Client: The target is an antibiotic biosynthesis monooxygenase from Frankiaceae.

Target sequence: MSVTVIVKFVVDPTMFGEAHRERAAEFAAVSSDGKAQGCLHHRFVAGEDHVLAVDEWESVEAFQNFFANQTEIPGLMQAAGVSAPPEVSVYQSLNSADSF

Starting nanobody sequence: QVQLQESGGGLVQAGGSLRLSCAASGRTSGILDIGWFRQAPGTEREFVAAILWNTGYPYYADSVKGRFTISIDKAKNTVYLQMNSLKPEDTAVYYCAAQAFGGLGNLDKYWGQGTQVTVSS

Co-folded model of the target and the binder:
């Protein structure tokens, strides 16, 4: 069963957006690596004082293995203005007829 | 079910050094990161430093960059905070903190009981 994973980075969203554009190739390389390891969907969204990575993963285990061993995400996040480790939340899909 | 025990706090003069230790026990296999927060009287608890358990990648608050170094000895399940060039404003209770994956895969947060660091001028 796939899962939704929300990774919250406390950061100035404007600073993050600038780094996200300026380092697009590095972000793309990380997302490609995640896709190869079971990430089904990935995007960043901005809040007022944070950015979320909103992902879908094949399993919790695939996400945990990728994220705990990723060597490039911390450096990219620090360059984007993130100074502390992120928060992670995992959600299971609700069974509903209105999903698409 | 991660237990954290701090040690190494104490009294030191400004400009001096201290090394804090945090021993982790229990279900340590799920730890993502471990590090330190601090709280001075009348303030909110603030992030100091953390290290990724598996890769050794460190994070530092701006206020301590260049003065503090975090390191890990995974064979001993112990994280160290080397605090150099200490200032009176570093005076606080230092809490070891860890994030570890829980049963649904969320990160749960675990805290030690704290160790006092006092920097006198």

Consultant: Every structure and binding outcome here comes from computation, with nothing measured.

Client: Is binding gained or reduced with Q99R+F101W in the binder's CDR3?

Consultant: Gained, by prediction, so this mutant becomes the current lead. R99 keeps the glutamine's hydrogen bond to the backbone of target P86. W101 lies against target F63 and Q64, as the phenylalanine did, and also reaches F67. The larger ring plausibly covers more of this aromatic patch, though neither swap can take the credit alone.

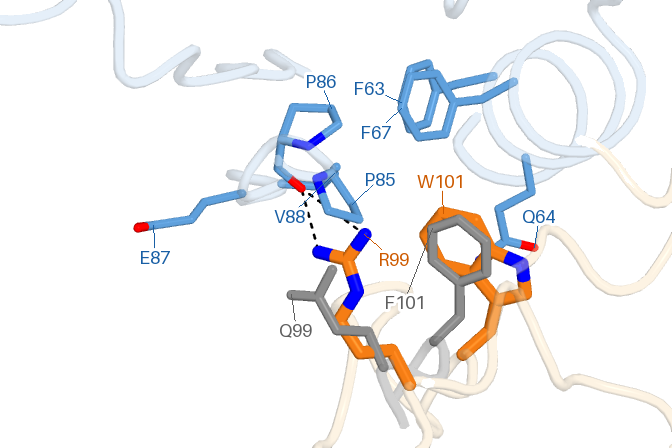
Q99R+F101W near target F63, Q64, F67 and P86, with old side chains gray, new ones orange and target residues blue. Only one of the repeated predictions is pictured each time, with dashes for its possible hydrogen bonds; a bond that most other predictions lack is treated as absent in the text.

Client: After G105V+N106V, does binding go down?

Consultant: Yes, predicted binding goes down. In CDR3, V105 makes fuller contact with target V90 than the glycine did, but V106 gives up the asparagine's packing and hydrogen bond to V90's backbone. Two adjacent branched side chains may also restrict the loop's shape.

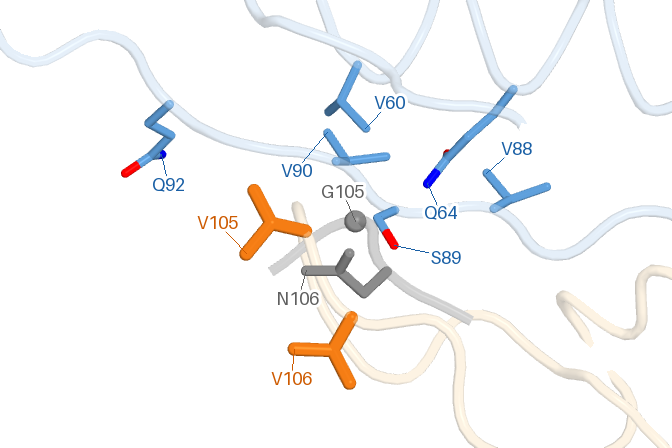
G105V+N106V near target V88, S89 and V90.

Client: Does G103R+N106P help or hurt?

Consultant: It hurts, in the model. Neither glycine nor arginine at binder position 103 holds a target contact here, and P106 loses the asparagine's hold on target V90. Proline also constrains the backbone, which may not suit this part of CDR3.

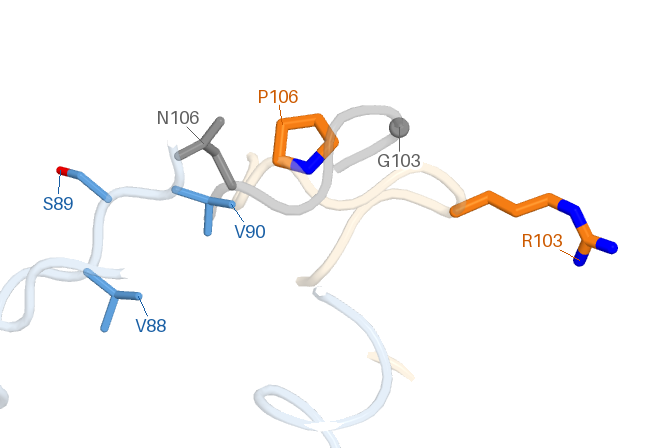
G103R+N106P with target V88, S89 and V90.

Client: Is G102P+L107A bad news for binding?

Consultant: No, the prediction is neutral, and the current lead stays. In CDR3, P102 rests on target V88 and V90, where glycine had no lasting contact. A107 makes a backbone hydrogen bond with V88 but lacks the leucine's packing there, and binder L32 leaves target F67 and A68. Gains and losses may cancel.

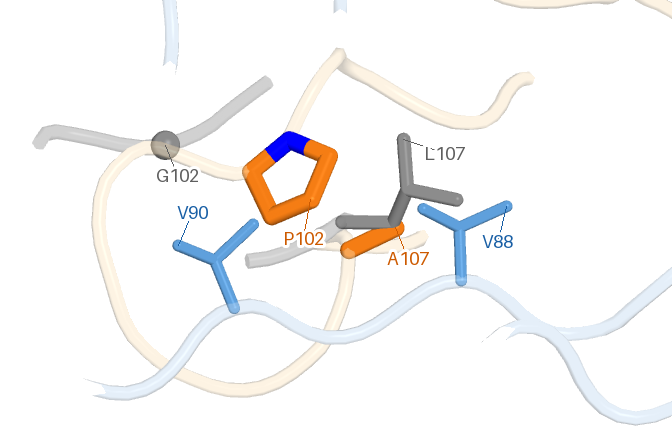
G102P+L107A near target V88 and V90, with the old binder overlaid on the new pose.

Client: Does L32M+G102P bind more tightly or more loosely than the current lead?

Consultant: More tightly, as modelled, and both swaps carry forward. In CDR1, the leucine touched target F67 and A68, whereas M32 meets V88. P102 again adds contact with target V88 and V90, so two nonpolar side chains now cover these strand valines, although binder N106 lets go of V90. The proline was also in the previous mutant, so the difference seems to lie in adding methionine, keeping L107, or both.

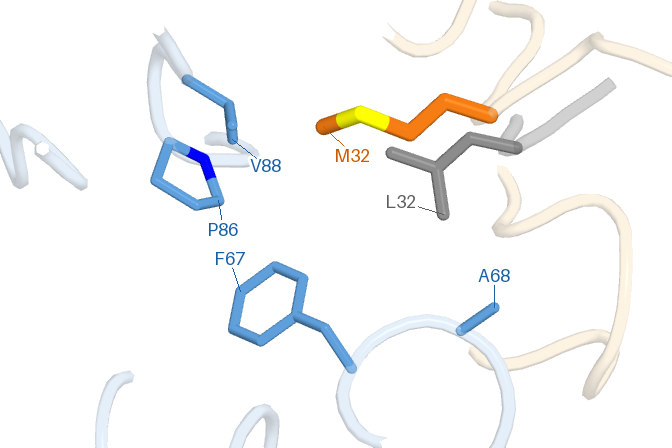
L32M near target F67, A68, P86 and V88.

Client: Is binding gained or reduced with L107Q+K109T?

Consultant: Neither; it is predicted to be about unchanged, so the swaps are not kept. Late in CDR3, Q107 still lies against target V88 and bonds to its backbone, as leucine did. T109 loses the lysine's salt bridge to target E87, and binder R99 loses its own. Those charge pairs may contribute little, or new hydrogen bonds elsewhere may compensate.

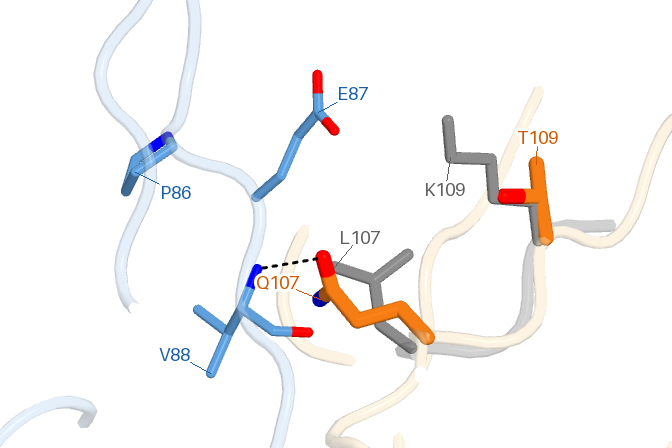
L107Q+K109T near target P86, E87 and V88.

Client: Does binding drop after A50P+P102Y?

Consultant: Yes, the model has it dropping. P50 in CDR2 touches target P85 just as alanine did, but Y102 finds no stable partner in place of the proline's contacts with target V88 and V90. Binder M32 also leaves V88. Tyrosine may be too bulky for this spot, though a proline at 50 could also strain the backbone.

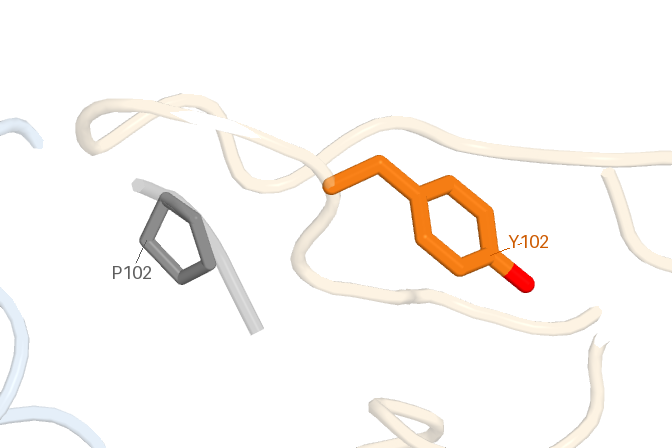
P102Y with the old binder overlaid on the new pose and no target residue near enough to draw.

Client: Does Y59L+R99Y help or hurt?

Consultant: It hurts badly, by prediction. In the current lead, Y59 of CDR2 spans target P74, Q78, A84 and P85, while R99 touches P85, bonds to the P86 backbone and pairs with E87. The mutant cannot be placed reliably on the target, so its contacts are unknown. Replacing two neighbors of P85 together may remove too much support.

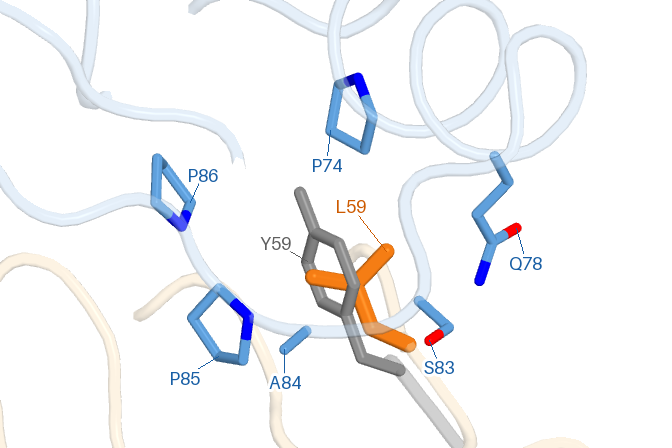
Y59L with target P74, Q78, A84 and P85.

Client: Is W101Y+G103R bad news for binding?

Consultant: No, good news: predicted binding rises, and this becomes the current lead. Y101 keeps the tryptophan's contacts with target F63, Q64, F67 and A68 and adds a hydrogen bond to the A68 backbone. R103 forms a salt bridge with target E61, where glycine only grazed V60 and V90. Either addition could matter. The same arginine found no partner alongside N106P, so its reach probably depends on the surrounding loop.

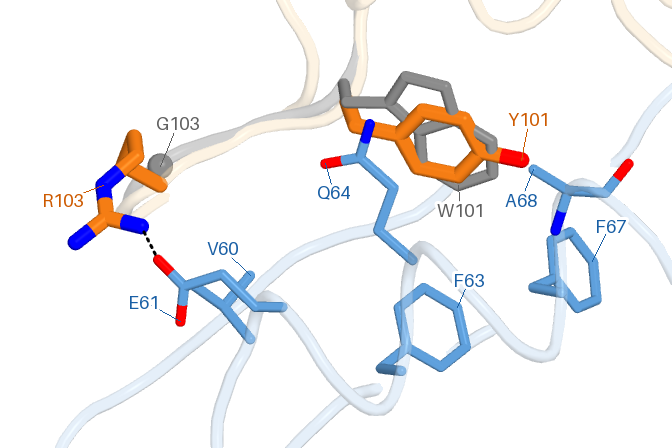
W101Y+G103R near target E61, F63, Q64, F67 and A68.

Client: Does Y57G+Y101W bind more tightly or more loosely than the current lead?

Consultant: Far more loosely, the model says. Y57 in CDR2 covered target P74, G75 and Q78, while glycine hardly reaches P74. W101 keeps the tyrosine's packing but loses the bond to target A68. Stripping a whole ring from the target helix looks like the larger cost, though this mutant cannot separate the two.

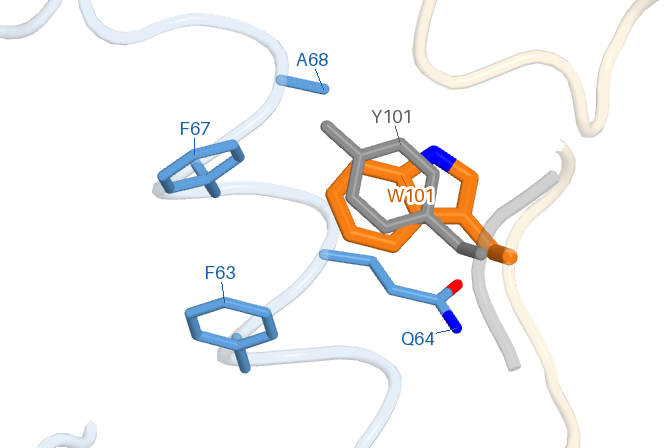
Y101W near target F63, Q64, F67 and A68.

Client: With M32L+D33S, is binding gained or reduced?

Consultant: Neither; computed binding is about the same, and the current lead stays. In CDR1, L32 only brushes target V88, which methionine pressed against, while S33 takes over the aspartate's contact with target P85. Binder N106 gains a hydrogen bond to target S89. Methionine therefore seems dispensable in this setting.

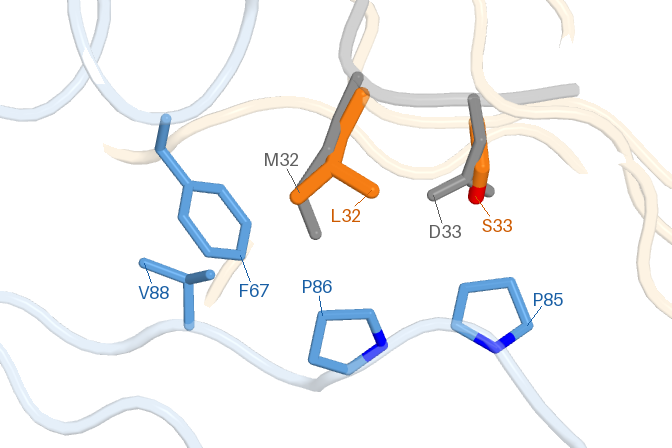
M32L+D33S near target F67, P85, P86 and V88.

Client: After D33S+Y101W, does binding go down?

Consultant: No, it stays level in the prediction, and neither swap is kept. S33 has only a faint contact with target P85, weaker than the aspartate's. W101 covers the same target residues as tyrosine, without the A68 hydrogen bond. Since tryptophan is tolerated here, Y57G probably caused most of the large loss in Y57G+Y101W.

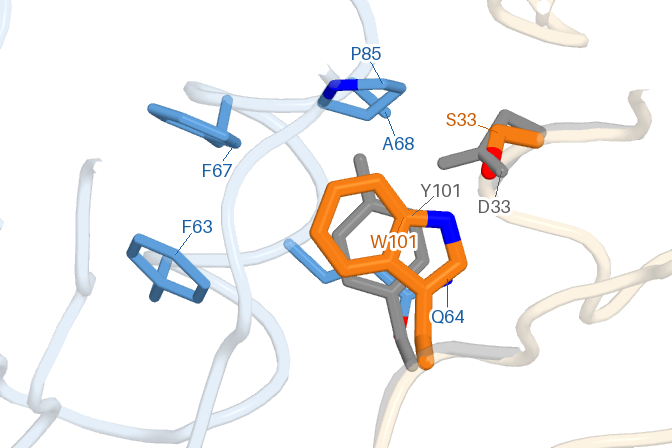
D33S+Y101W near target F63, Q64, F67, A68 and P85.

Client: Does D33T+T55E help or hurt?

Consultant: It is predicted to hurt. T33 keeps little of the aspartate's contact with target P85. In CDR2, E55 meets target A68 where threonine met N69, and neighboring binder N54 loses its hydrogen bond to N69. The longer, charged glutamate may unsettle this turn, but the weaker packing around P85 could matter too.

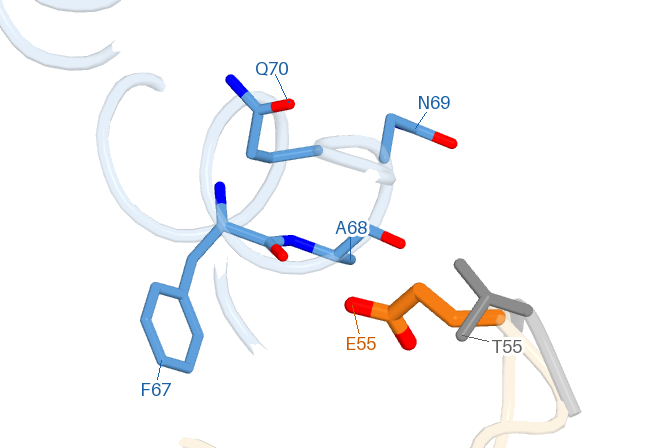
T55E near target F67, A68, N69 and Q70.

Client: Is Y101W+N106P bad news for binding?

Consultant: Yes, modelled binding suffers. W101 holds target F63, Q64 and F67 but loses A68. Binder position 106 only skims the target strand before and after, so its own contacts explain little. However, binder P102 comes off target V88 and L107 comes off E87. With tryptophan tolerated alongside D33S, I suspect the new proline distorts CDR3.

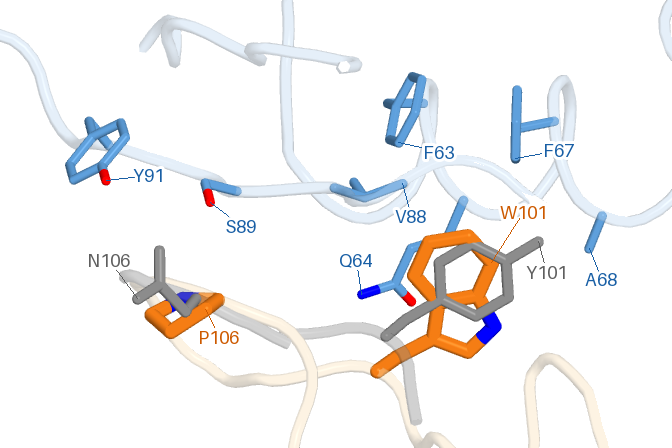
Y101W+N106P near target F63, F67, A68, V88 and S89.

Client: Is S29K+Y101S a tighter or a looser binder than the current lead?

Consultant: Much looser, by prediction. S29 in CDR1 scarcely reached target Q64, and lysine makes no lasting contact. S101 touches and hydrogen-bonds to Q64 but abandons target F63, F67 and A68. A small polar side chain apparently cannot replace a ring on this largely nonpolar surface.

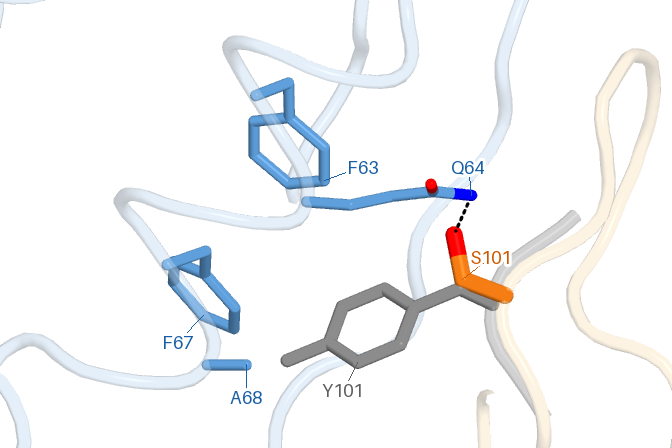
Y101S with target F63, Q64, F67 and A68.

Client: Is binding gained or reduced with G30S+Y101L?

Consultant: Reduced, in the model. S30 in CDR1 gains a backbone hydrogen bond to target Q64, which glycine only grazed. L101 sits against target V60, F63 and Q64 but misses the tyrosine's F67 and A68, and binder M32 and P102 both leave target V88. Being hydrophobic seems insufficient at 101 without a ring's breadth.

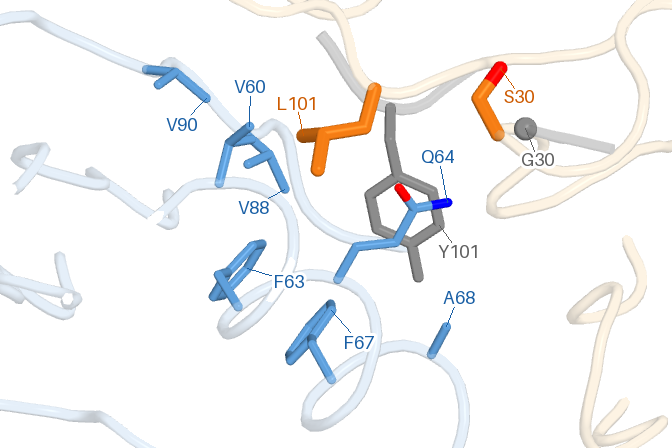
G30S+Y101L near target V60, F63, Q64, F67 and A68.

Client: Does binding fall after Y101N+L107F?

Consultant: Yes, it is predicted to fall sharply. N101 offers only a hydrogen bond to target Q64 in place of the tyrosine's broad packing. F107 moves to target P85, giving up the leucine's contacts with E87 and V88, including the backbone pairing. The binder also shifts on the target, perhaps because CDR3 loses its hold on helix and strand together.

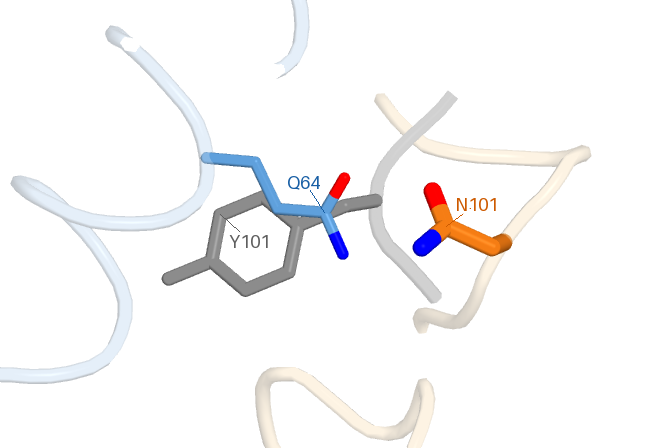
Y101N near target Q64, with the old binder overlaid on the new pose.

Client: Does Y59M+R99W help or hurt?

Consultant: It hurts predicted binding. Of the tyrosine's contacts with target Q78, A84 and P85, M59 keeps only P85. W99 hovers by target P86 and E87 without the arginine's hydrogen bond or salt bridge, and a neutral ring is a poor match for that acidic site. As with Y59L+R99Y, both positions change together, so their shares are unclear.

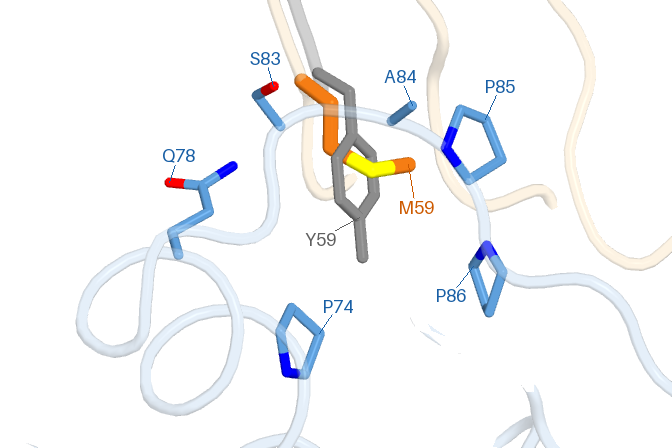
Y59M near target Q78, A84 and P85.

Client: Is Y57K+L104Q bad news for binding?

Consultant: Yes, binding is expected to suffer. K57 still touches target P74 and hydrogen-bonds to Q78, but loses the tyrosine's packing over G75 and Q78. In CDR3, leucine lay against target Y91 and Q92, whereas Q104 only brushes V90 and Q92. Both swaps introduce flexible polar side chains, which probably cover these surfaces less well.

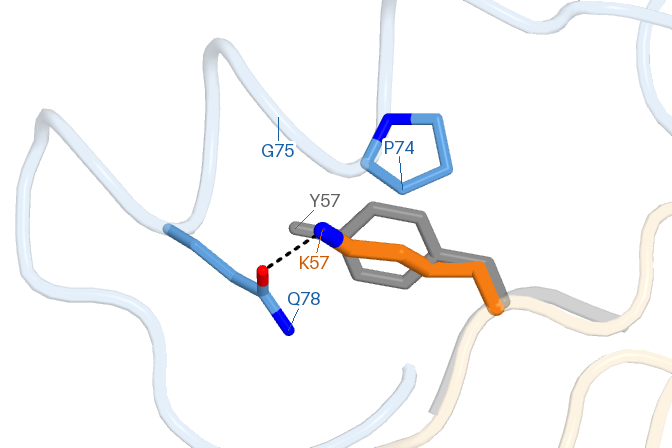
Y57K near target P74, G75 and Q78.

Client: Which design comes out best overall?

Consultant: The current lead, carrying L32M+Q99R+F101Y+G102P+G103R relative to the start. It is predicted to bind far better than the starting nanobody, and its interface is modelled with confidence.

Final sequence: QVQLQESGGGLVQAGGSLRLSCAASGRTSGIMDIGWFRQAPGTEREFVAAILWNTGYPYYADSVKGRFTISIDKAKNTVYLQMNSLKPEDTAVYYCAARAYPRLGNLDKYWGQGTQVTVSS

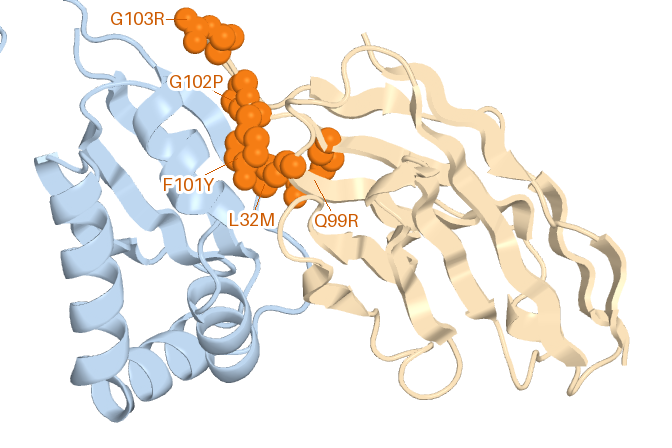
The whole final complex, with the target pale blue, the binder pale orange and side chains that differ from the start as orange spheres.

Client: What does this target want from a binder?

Consultant: The predictions favor aromatic rings on its helical surfaces. Binder position 101 does best with tyrosine or tryptophan over target F63, Q64, F67 and A68. In CDR2, Y57 covers target P74, G75 and Q78, and Y59 extends that coverage to the loop at A84 and P85.

Along the target's strand, they favor a compact proline at binder 102 against V88 and V90, leucine at 104 against Y91 and Q92, and backbone hydrogen bonds from binder G105 and L107. Arginines at 99 and 103 complement target E87 and E61, although the salt bridges to E87 can be lost without a clear cost. Binder positions 32, 33, 107 and 109 tolerate some substitutions.

The predictions disfavor small or nonaromatic residues at 101, removing the ring at 57, and replacing Y59 and R99 together. Mutants with valine or proline at 106, tyrosine at 102 or glutamate at 55 also fare worse. Because every mutant carries two swaps, these preferences are inferences, best supported at position 101.